# A nanobody interface on the DNA-binding protein KGY66_03395

The target is KGY66_03395, a DNA-binding protein from a Thermoplasmatota archaeon; the sequence used here may be a single domain of it. The site consists of helical surfaces and the loop between them, and the binder is a nanobody (VHH) of 114 residues.

Target sequence: MADEDELEELKKKKMQELKEKQGSEEVQEEAKQQMEAQKKAMLRKVMTPDARERLGRVRMARPQLAEQIESQIIALAQRGGTEGKIDDETLKKLLKKLSGQKKEINIKRR

Starting binder: DVQLQESGGGLVQAGGSLRLSCAASGSISDFLIVGWWRQAPGKEREFVARIIVEASTYLADSVKGRFTISIDSAENTLALQMNRLKPEDTAVYYCFAHFGVDYWGQGTQVTVSS

A model of the two together, with the target as the first chain:
């Protein structure tokens, strides 16, 4: 019977598929970490330490809001408009403006 | 849709002044960032000045001490006051606004003669 030979070929094929899947996941994870490091490096160039600390607290509590404000800051930096760093007071006002849309809607419904 | 319209450009002799204005179809205060960029012939568009609304202002090193940027809330305009103009300031000046996406004006020509 050829059942043991067939089983051995299935085991080899399955082992190869698992190795390829592992390799693809490692590449994707490494690329993701490189993009995060690049984002962190840019934010360090264009934000003061106090502002970055606040953004870190926002990221822990409200990750979607943090990504939204990071997007805006990075877009400004790419246009060359960050010759002065974004300080904590500026970040607080940006966060208030971005989150205020929900409060205005709630006030209207009252 | 947001529309931006510049005015106040023109011809001026070196050492002179001009004031540019930018009117917006919506409230200027609703944007996150507003500002001015300029493009001289044969050059890439370059940063001049911007306001992060209700937060901070910044000007390019080449115009610090000569230019001032401001928002006039009563007139709903963005202004650029340009003093002690030099021939190197000759360019098309573009009004810029941003909140999620970019909005650009059509530009106004500023020409500074020797």
């Amino acid at each position: 019977m050829a059942d043991e030979d067939e089983l051995e070929e299935l085991k080899k094929k399955k082992m190869q598929e698992l190795k390829e899947k592992q390799g693809s996941e490692e590449v994707q994870e490494e690329a993701k970490q490189q993009m995060e490091a690049q984002k962190k490096a840019m934010l360090r160039k264009v934000m003061t330490p106090d502002a970055r600390e606040r953004l870190g607290r926002v990221r822990m509590a409200r990750p979607q809001l943090a990504e939204q404000i990071e997007s805006q800051i990075i877009a400004l930096a790419q246009r060359g408009g960050t010759e002065g760093k974004i300080d904590d007071e500026t970040l607080k006002k940006l966060l208030k403006k971005l989150s205020g849309q929900k409060k205005e809607i709630n006030i209207k419904r009252r | 849709d947001v529309q931006l319209q510049e005015s106040g450009g023109g011809l001026v002799q070196a050492g002179g002044s001009l004031r540019l204005s930018c009117a917006a179809s919506g409230s200027i205060s609703d944007f996150l960032i507003v500002g001015w960029w300029r493009q001289a012939p044969g050059k890439e568009r370059e940063f001049v000045a911007r306001i992060i609304v209700e937060a901070s202002t910044y000007l390019a090193d080449s115009v610090k001490g000569r230019f001032t940027i401001s928002i006039d809330s009563a007139e709903n305009t963005l202004a650029l006051q340009m003093n002690r103009l030099k021939p190197e300031d000759t360019a098309v000046y573009y009004c810029f606004a941003h909140f999620g996406v970019d909005y650009w004006g059509q530009g106004t020509q500023v020409t500074v003669s020797s």

Numbering is sequential along each chain and follows no antibody scheme. On the target, the site runs from a helix bearing Q72, L76 and R79, through the loop from G80 to D87, to a helical stretch from E89 to Q101. All structures and outcomes below are computed, not measured. Each mutant carries substitutions in the binder and is compared with the current lead, initially the starting binder.

## CDR1 and CDR2 along the target helices

The first mutant combines F31->L and I52->V. Binder F31 only grazes target K97, while I52 rests on target I86, T90 and L94. Predicted affinity turns out essentially unchanged, and the lead stays. L31 still grazes K97, and V52 keeps T90 and L94 but not I86, which suggests that the I86 contact matters little.

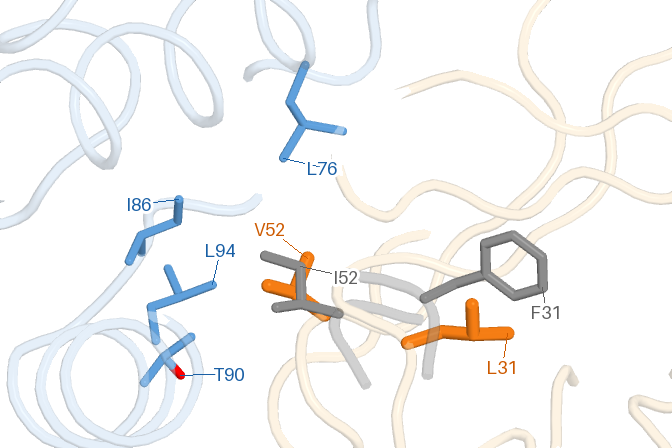
The I52->V and F31->L mutant near target L76, I86, T90 and L94, with old side chains in gray, new ones in orange and target residues in blue. These views use one predicted model apiece and draw its polar contacts as dashes; a bond that most other predictions lack is treated as absent in the text.

L32->R and R50->S replace a leucine lying against target Q72, L94 and K97, and an arginine that touches target L76 and hydrogen-bonds to the G81 backbone. This binder is predicted to engage the target far less tightly than the current lead and is dropped. It has no reliable pose. A positive charge beside target K97 could be responsible, as could the loss of the arginine's backbone bond.

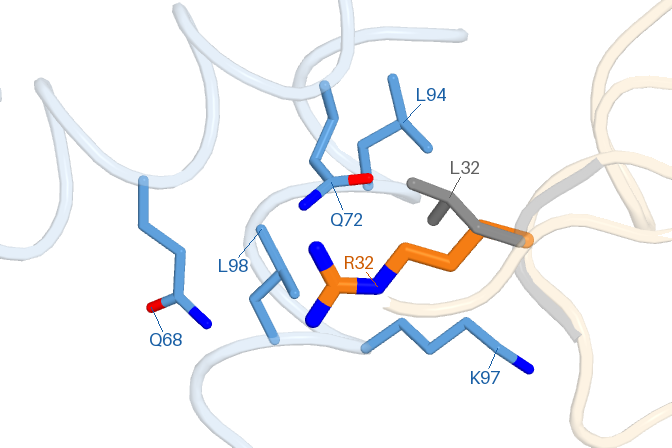
L32->R laid onto the earlier design's pose, with target Q68, Q72, L94, K97 and L98.

Next come E54->F and L59->P. Binder E54 has no consistent partner, and L59 just brushes target E83. The modelled hold becomes far looser, so neither is kept. The binder cannot be placed with confidence, and the old contacts do not explain why. Proline may disturb the strand leaving CDR2.

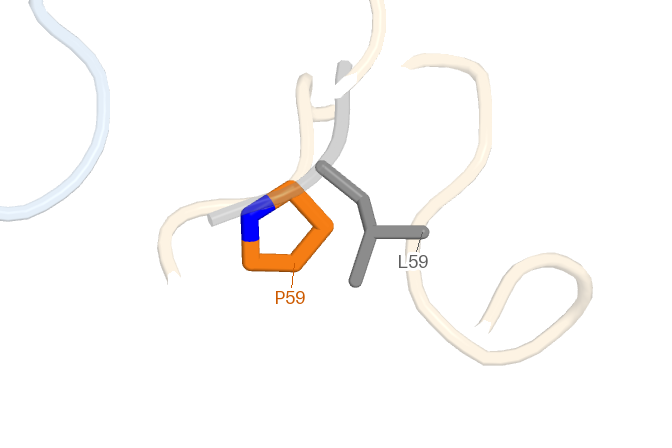
Close-up of L59->P, with no target residue near enough to be drawn.

L32->S removes the leucine from target Q72, L94 and K97, and E54->P replaces the unpartnered glutamate. Predicted binding is diminished, and the pair is set aside. Again the pose is uncertain. Serine offers little nonpolar surface to target L94, and proline may constrain the CDR2 turn.

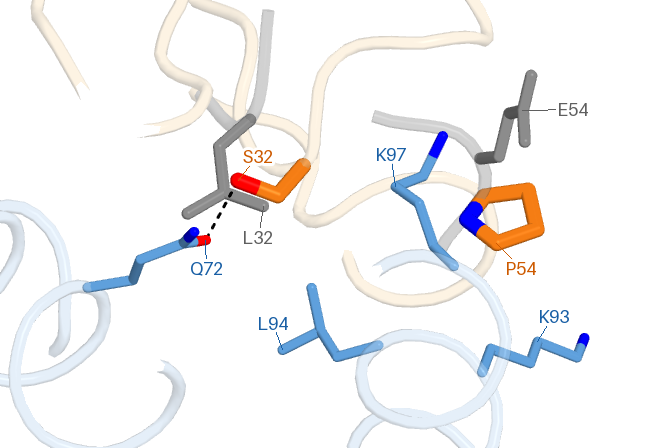
L32->S and E54->P, with target Q72, K93, L94 and K97.

## Around target L76, R79 and L94

I33->E and F99->N exchange two hydrophobic residues, which lie against target L76 and L98 respectively. Computed affinity turns out higher, and this mutant becomes the current lead. E33 still touches L76 and adds a salt bridge to target R79, while N99 makes no lasting contact. Binder R50 gains a hydrogen bond to the target G80 backbone but now sits near R79, a like charge. The glutamate plausibly helps by pairing with R79 and offsetting that repulsion, though its effect is not separated from that of N99.

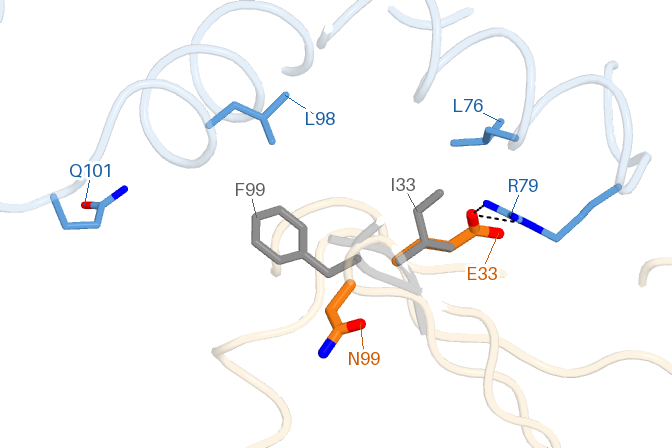
I33->E and F99->N, with target L76, R79, L98 and Q101.

The next mutant has L32->T and S56->T. In the lead, L32 touches target Q72, L94, K97 and L98, and S56 hydrogen-bonds to target T90. The binder is expected to engage about as tightly as the current lead, which is retained. T56 preserves the hydrogen bond, and T32 keeps L94 and K97. A smaller residue at 32 therefore seems tolerable, at least in this pairing.

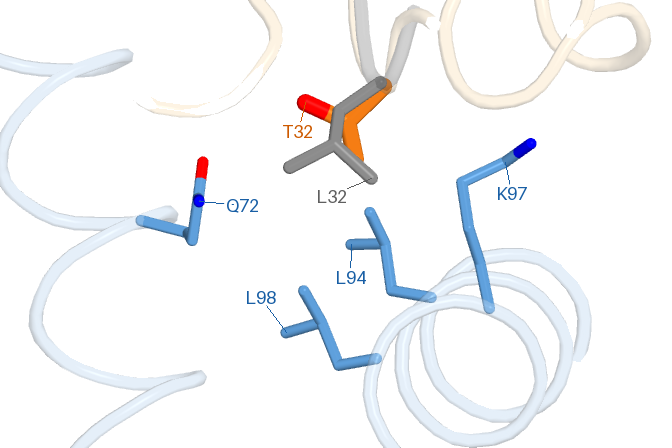
L32->T, with target Q72, L94, K97 and L98.

L32->V and I52->A shorten two side chains that share target L94. L32 also reaches target Q72, K97 and L98, and I52 reaches target L76 and T90. The predicted hold is far looser, and the mutant is discarded. No dependable pose emerges. Trimming both probably leaves too little nonpolar cover over L94.

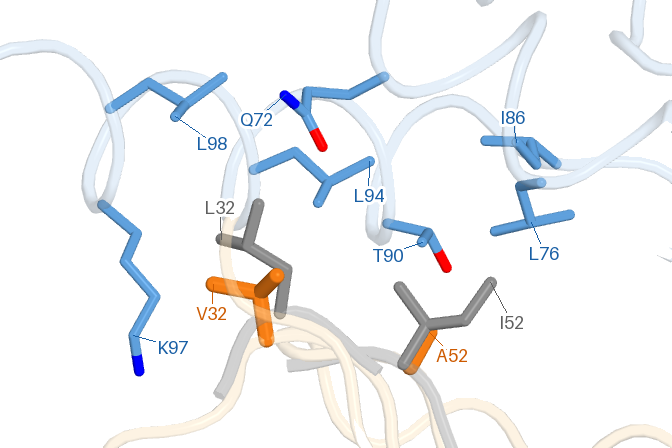
L32->V and I52->A laid onto the earlier design's pose, with target Q72, L76, I86, T90, L94, K97 and L98.

Here V53->G and H98->Y are examined. Binder V53 lies on target K93, L94 and K97, while H98 hydrogen-bonds to target Q72 and touches R79. Modelled binding is enhanced, making this the current lead. Y98 keeps the hydrogen bond and spreads its larger ring across Q72, L76 and R79. G53 hardly touches the helix, but binder E54 now lies against target K97, and the F31 backbone bonds to that lysine. Broader aromatic packing and a closer-fitting CDR2 turn may both contribute.

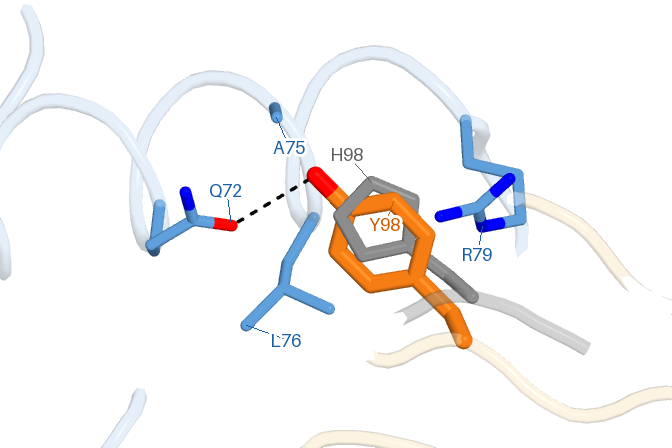
H98->Y, with target Q72, A75, L76 and R79.

## The helix bearing target E89 to K97

F31->L returns, now with E54->D. Binder F31 meets target K97 through its backbone, and E54 forms a salt bridge with the same residue. Predicted affinity comes out about the same, and the lead is unchanged. Both interactions survive, presumably because the backbone bond needs no aromatic ring and aspartate still supplies the negative charge.

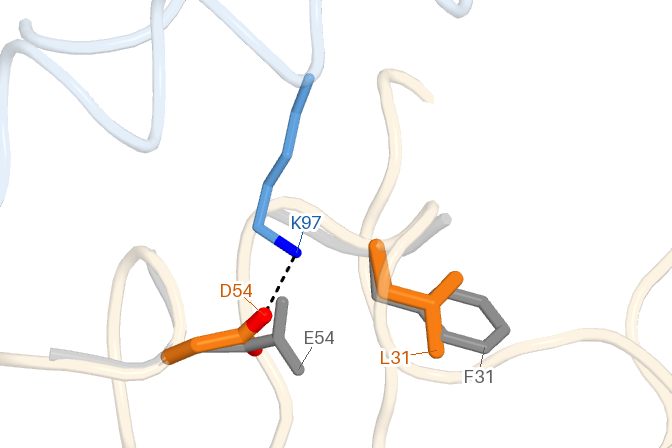
E54->D and F31->L, with target K97.

D30->S and F31->M alter an aspartate that skims target K97 and Q101, and the phenylalanine whose backbone bonds to K97. This binder is computed to engage as tightly as the current lead, and it is not carried forward. S30 and M31 both touch the target only lightly. The backbone bond disappears at no evident cost, so this edge of CDR1 probably contributes little.

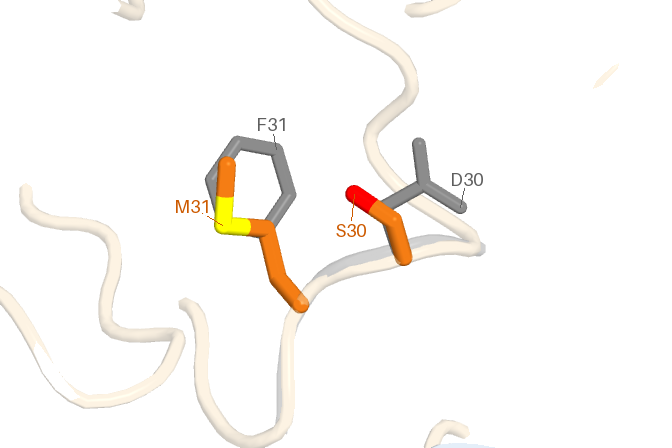
Close-up of D30->S and F31->M, with no target residue near enough to be drawn.

F31->L is next paired with A55->V. Binder F31 has its backbone bond to target K97, and A55 touches target T90. The modelled hold is tighter, and both substitutions enter the current lead. L31 keeps the bond, while V55 covers target E89, T90 and K93, whose side-chain carbons offer a surface for a small hydrophobic group. Valine is the likelier cause, since both earlier mutants with F31->L were neutral, although it is never tested alone.

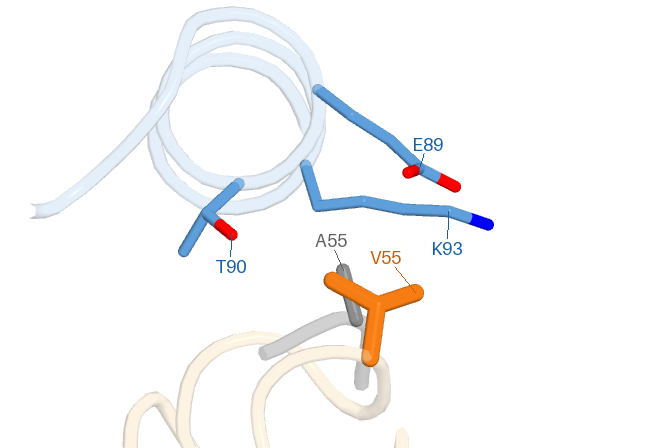
A55->V, with target E89, T90 and K93.

S29->D and E54->D both concern target K97, which binder S29 contacts through a backbone hydrogen bond and E54 through packing and a salt bridge. Predicted binding is unaffected, so the lead stands. D29 keeps the backbone bond, and D54 keeps the bridge without the packing. The added negative charge forms no new bridge, which may be why it brings nothing.

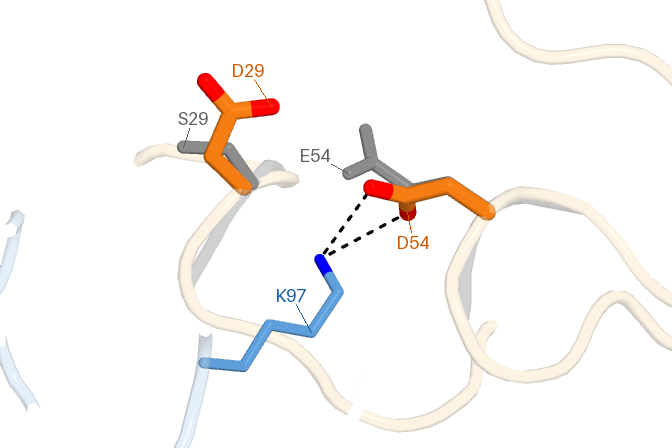
E54->D and S29->D, with target K97.

## The target loop and its flanking helices

The following mutant combines R50->L and G53->V. Binder R50 hydrogen-bonds to the backbone of target L76 and G80 and rests on T82, close to R79. G53 grazes target K93, L94 and K97. Computed affinity turns out far lower, and the mutant is dropped. It yields no trustworthy pose. Earlier leads accommodated valine at 53, so suspicion falls mainly on leucine, whose side chain cannot donate the arginine's hydrogen bonds.

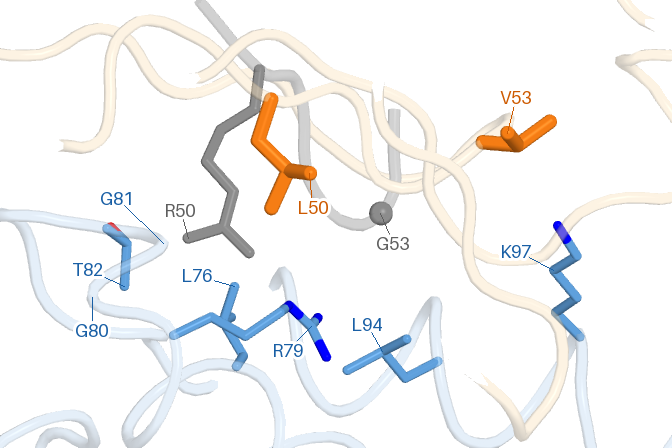
R50->L and G53->V, with target L76, R79, G80, G81, T82, L94 and K97.

L32->V is tried with Y58->F. Binder L32 spans target Q72, L94, K97 and L98, and Y58 lies on target T82 and G84. This binder is predicted to engage less tightly than the current lead and is not kept. F58 retains both loop contacts, but V32 touches only target L76 and L94, and binder Y98 loses its hydrogen bond to Q72. A shift around position 32 may explain the loss. However, similarly sized threonine was tolerated there earlier, and the missing hydroxyl at 58 could also matter.

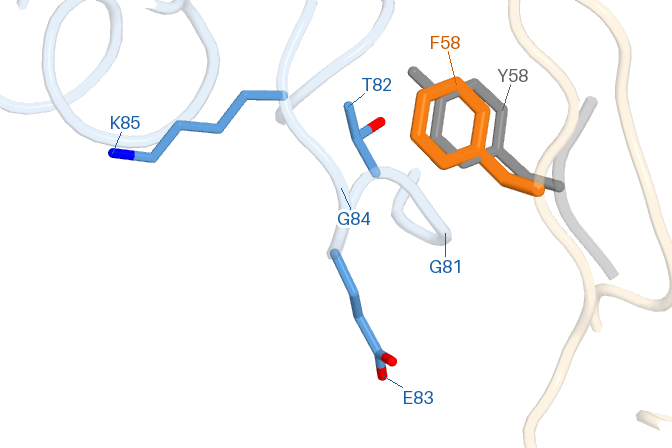
Y58->F, with target G81, T82, E83, G84 and K85.

V55->G and G100->A change the valine covering target E89, T90 and K93, and a CDR3 glycine that brushes target Q72. The expected hold is far looser, and the lead stays. G55 merely grazes K93, A100 adds no contact, and binder Y58 loses target T82. Lost packing at 55 fits the earlier gain with valine, though alanine might also strain CDR3.

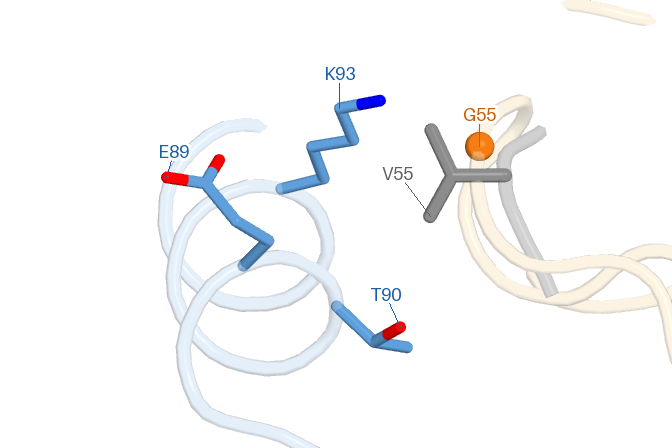
V55->G, with target E89, T90 and K93.

## The patch around target Q72, L94 and L98

Here L32->R and G53->Q are examined. Binder L32 sits among target Q72, L94, K97 and L98, and G53 lightly touches target K93, L94 and K97. Predicted binding is greatly diminished, and both are rejected. R32 contacts Q72 and L98 but leaves L94 and K97, which Q53 now touches. Binder E33 loses its packing against target L76 and R79, and L31 loses its bond to K97. The two longer side chains probably displace CDR1.

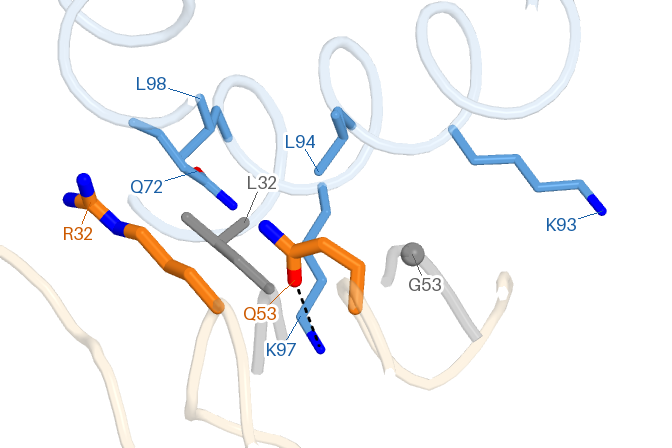
L32->R and G53->Q, with target Q72, K93, L94, K97 and L98.

L32->P takes the leucine out of that same patch, while N99->F restores phenylalanine at a position with no steady contact. Modelled affinity turns out far lower, so the pair is left behind. P32 touches only target Q72, and F99 reaches target Q101. Binder E33 and L31 lose the same contacts as in the previous mutant. Since the starting binder accommodated F99, distortion of CDR1 by proline is the likelier cause.

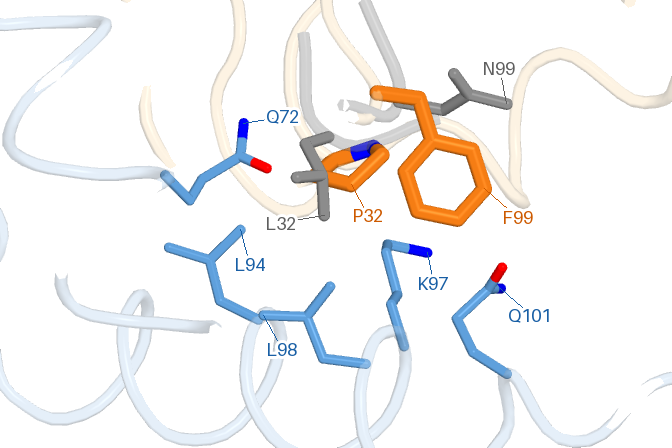
L32->P and N99->F, with target Q72, L94, K97, L98 and Q101.

L31->E accompanies R50->L. Binder L31 bonds to target K97 through its backbone, while R50 bonds to the backbone of target L76 and G80 and touches T82. This binder is predicted to engage far less tightly than the current lead and is not adopted. Its pose is unresolved. Position 31 has accepted several nonpolar residues, though never been tried with a charge before, whereas every mutant lacking R50 fares badly. That points to the arginine without isolating it.

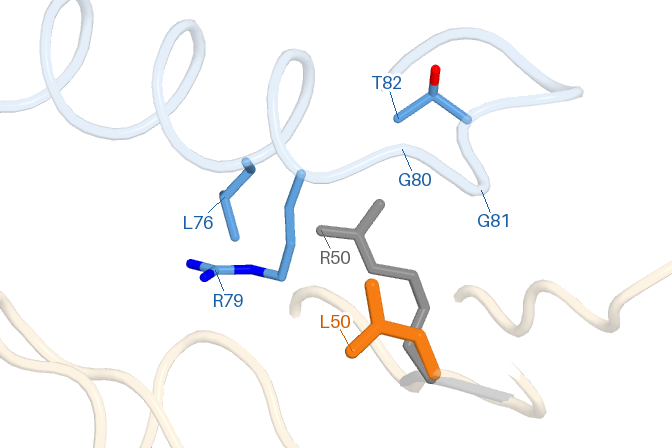
R50->L laid onto the earlier design's pose, with target L76, R79, G80, G81 and T82.

## The assembled interface

The best design overall carries F31->L, I33->E, V53->G, A55->V, H98->Y and F99->N. It is predicted to bind far more tightly than the starting binder, with a confidently modelled interface.

Final binder: DVQLQESGGGLVQAGGSLRLSCAASGSISDLLEVGWWRQAPGKEREFVARIIGEVSTYLADSVKGRFTISIDSAENTLALQMNRLKPEDTAVYYCFAYNGVDYWGQGTQVTVSS

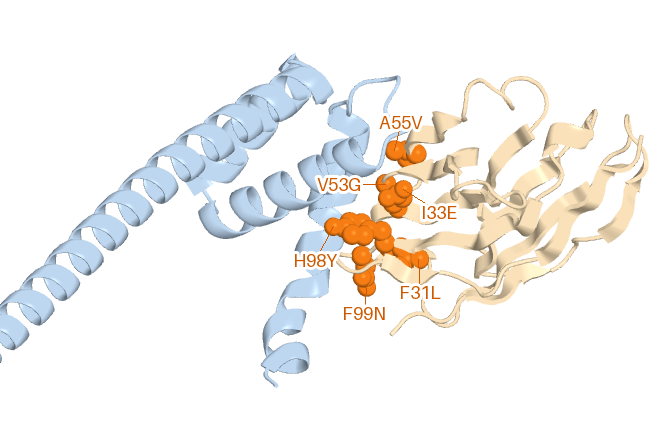
The whole final complex, with the target in pale blue, the binder in pale orange and the side chains that differ from the start as orange spheres.

The predictions favor a binder that surrounds target R79 with acidic and aromatic residues. Binder E33 and D102 form salt bridges to it, and W37, F96 and Y98 lie against it, with the tyrosine also bonding to target Q72. Arginine is favored at binder position 50, apparently for its hydrogen bonds to the target backbone, despite the like charge nearby.

On the helix bearing target L94, the predictions favor nonpolar cover from leucine at binder position 32, isoleucine or valine at 52, and valine at 55. Glycine suits 53, either acidic residue at 54 pairs with target K97, and serine or threonine at 56 bonds to target T90. Binder positions 29 to 31 appear more forgiving.

Substitutions are only ever tested in pairs, so the cautions are inferences. The predictions argue against replacing binder R50, putting arginine or proline at 32, shrinking 32 and 52 together, removing the side chain at 55, and introducing proline at 54 or 59.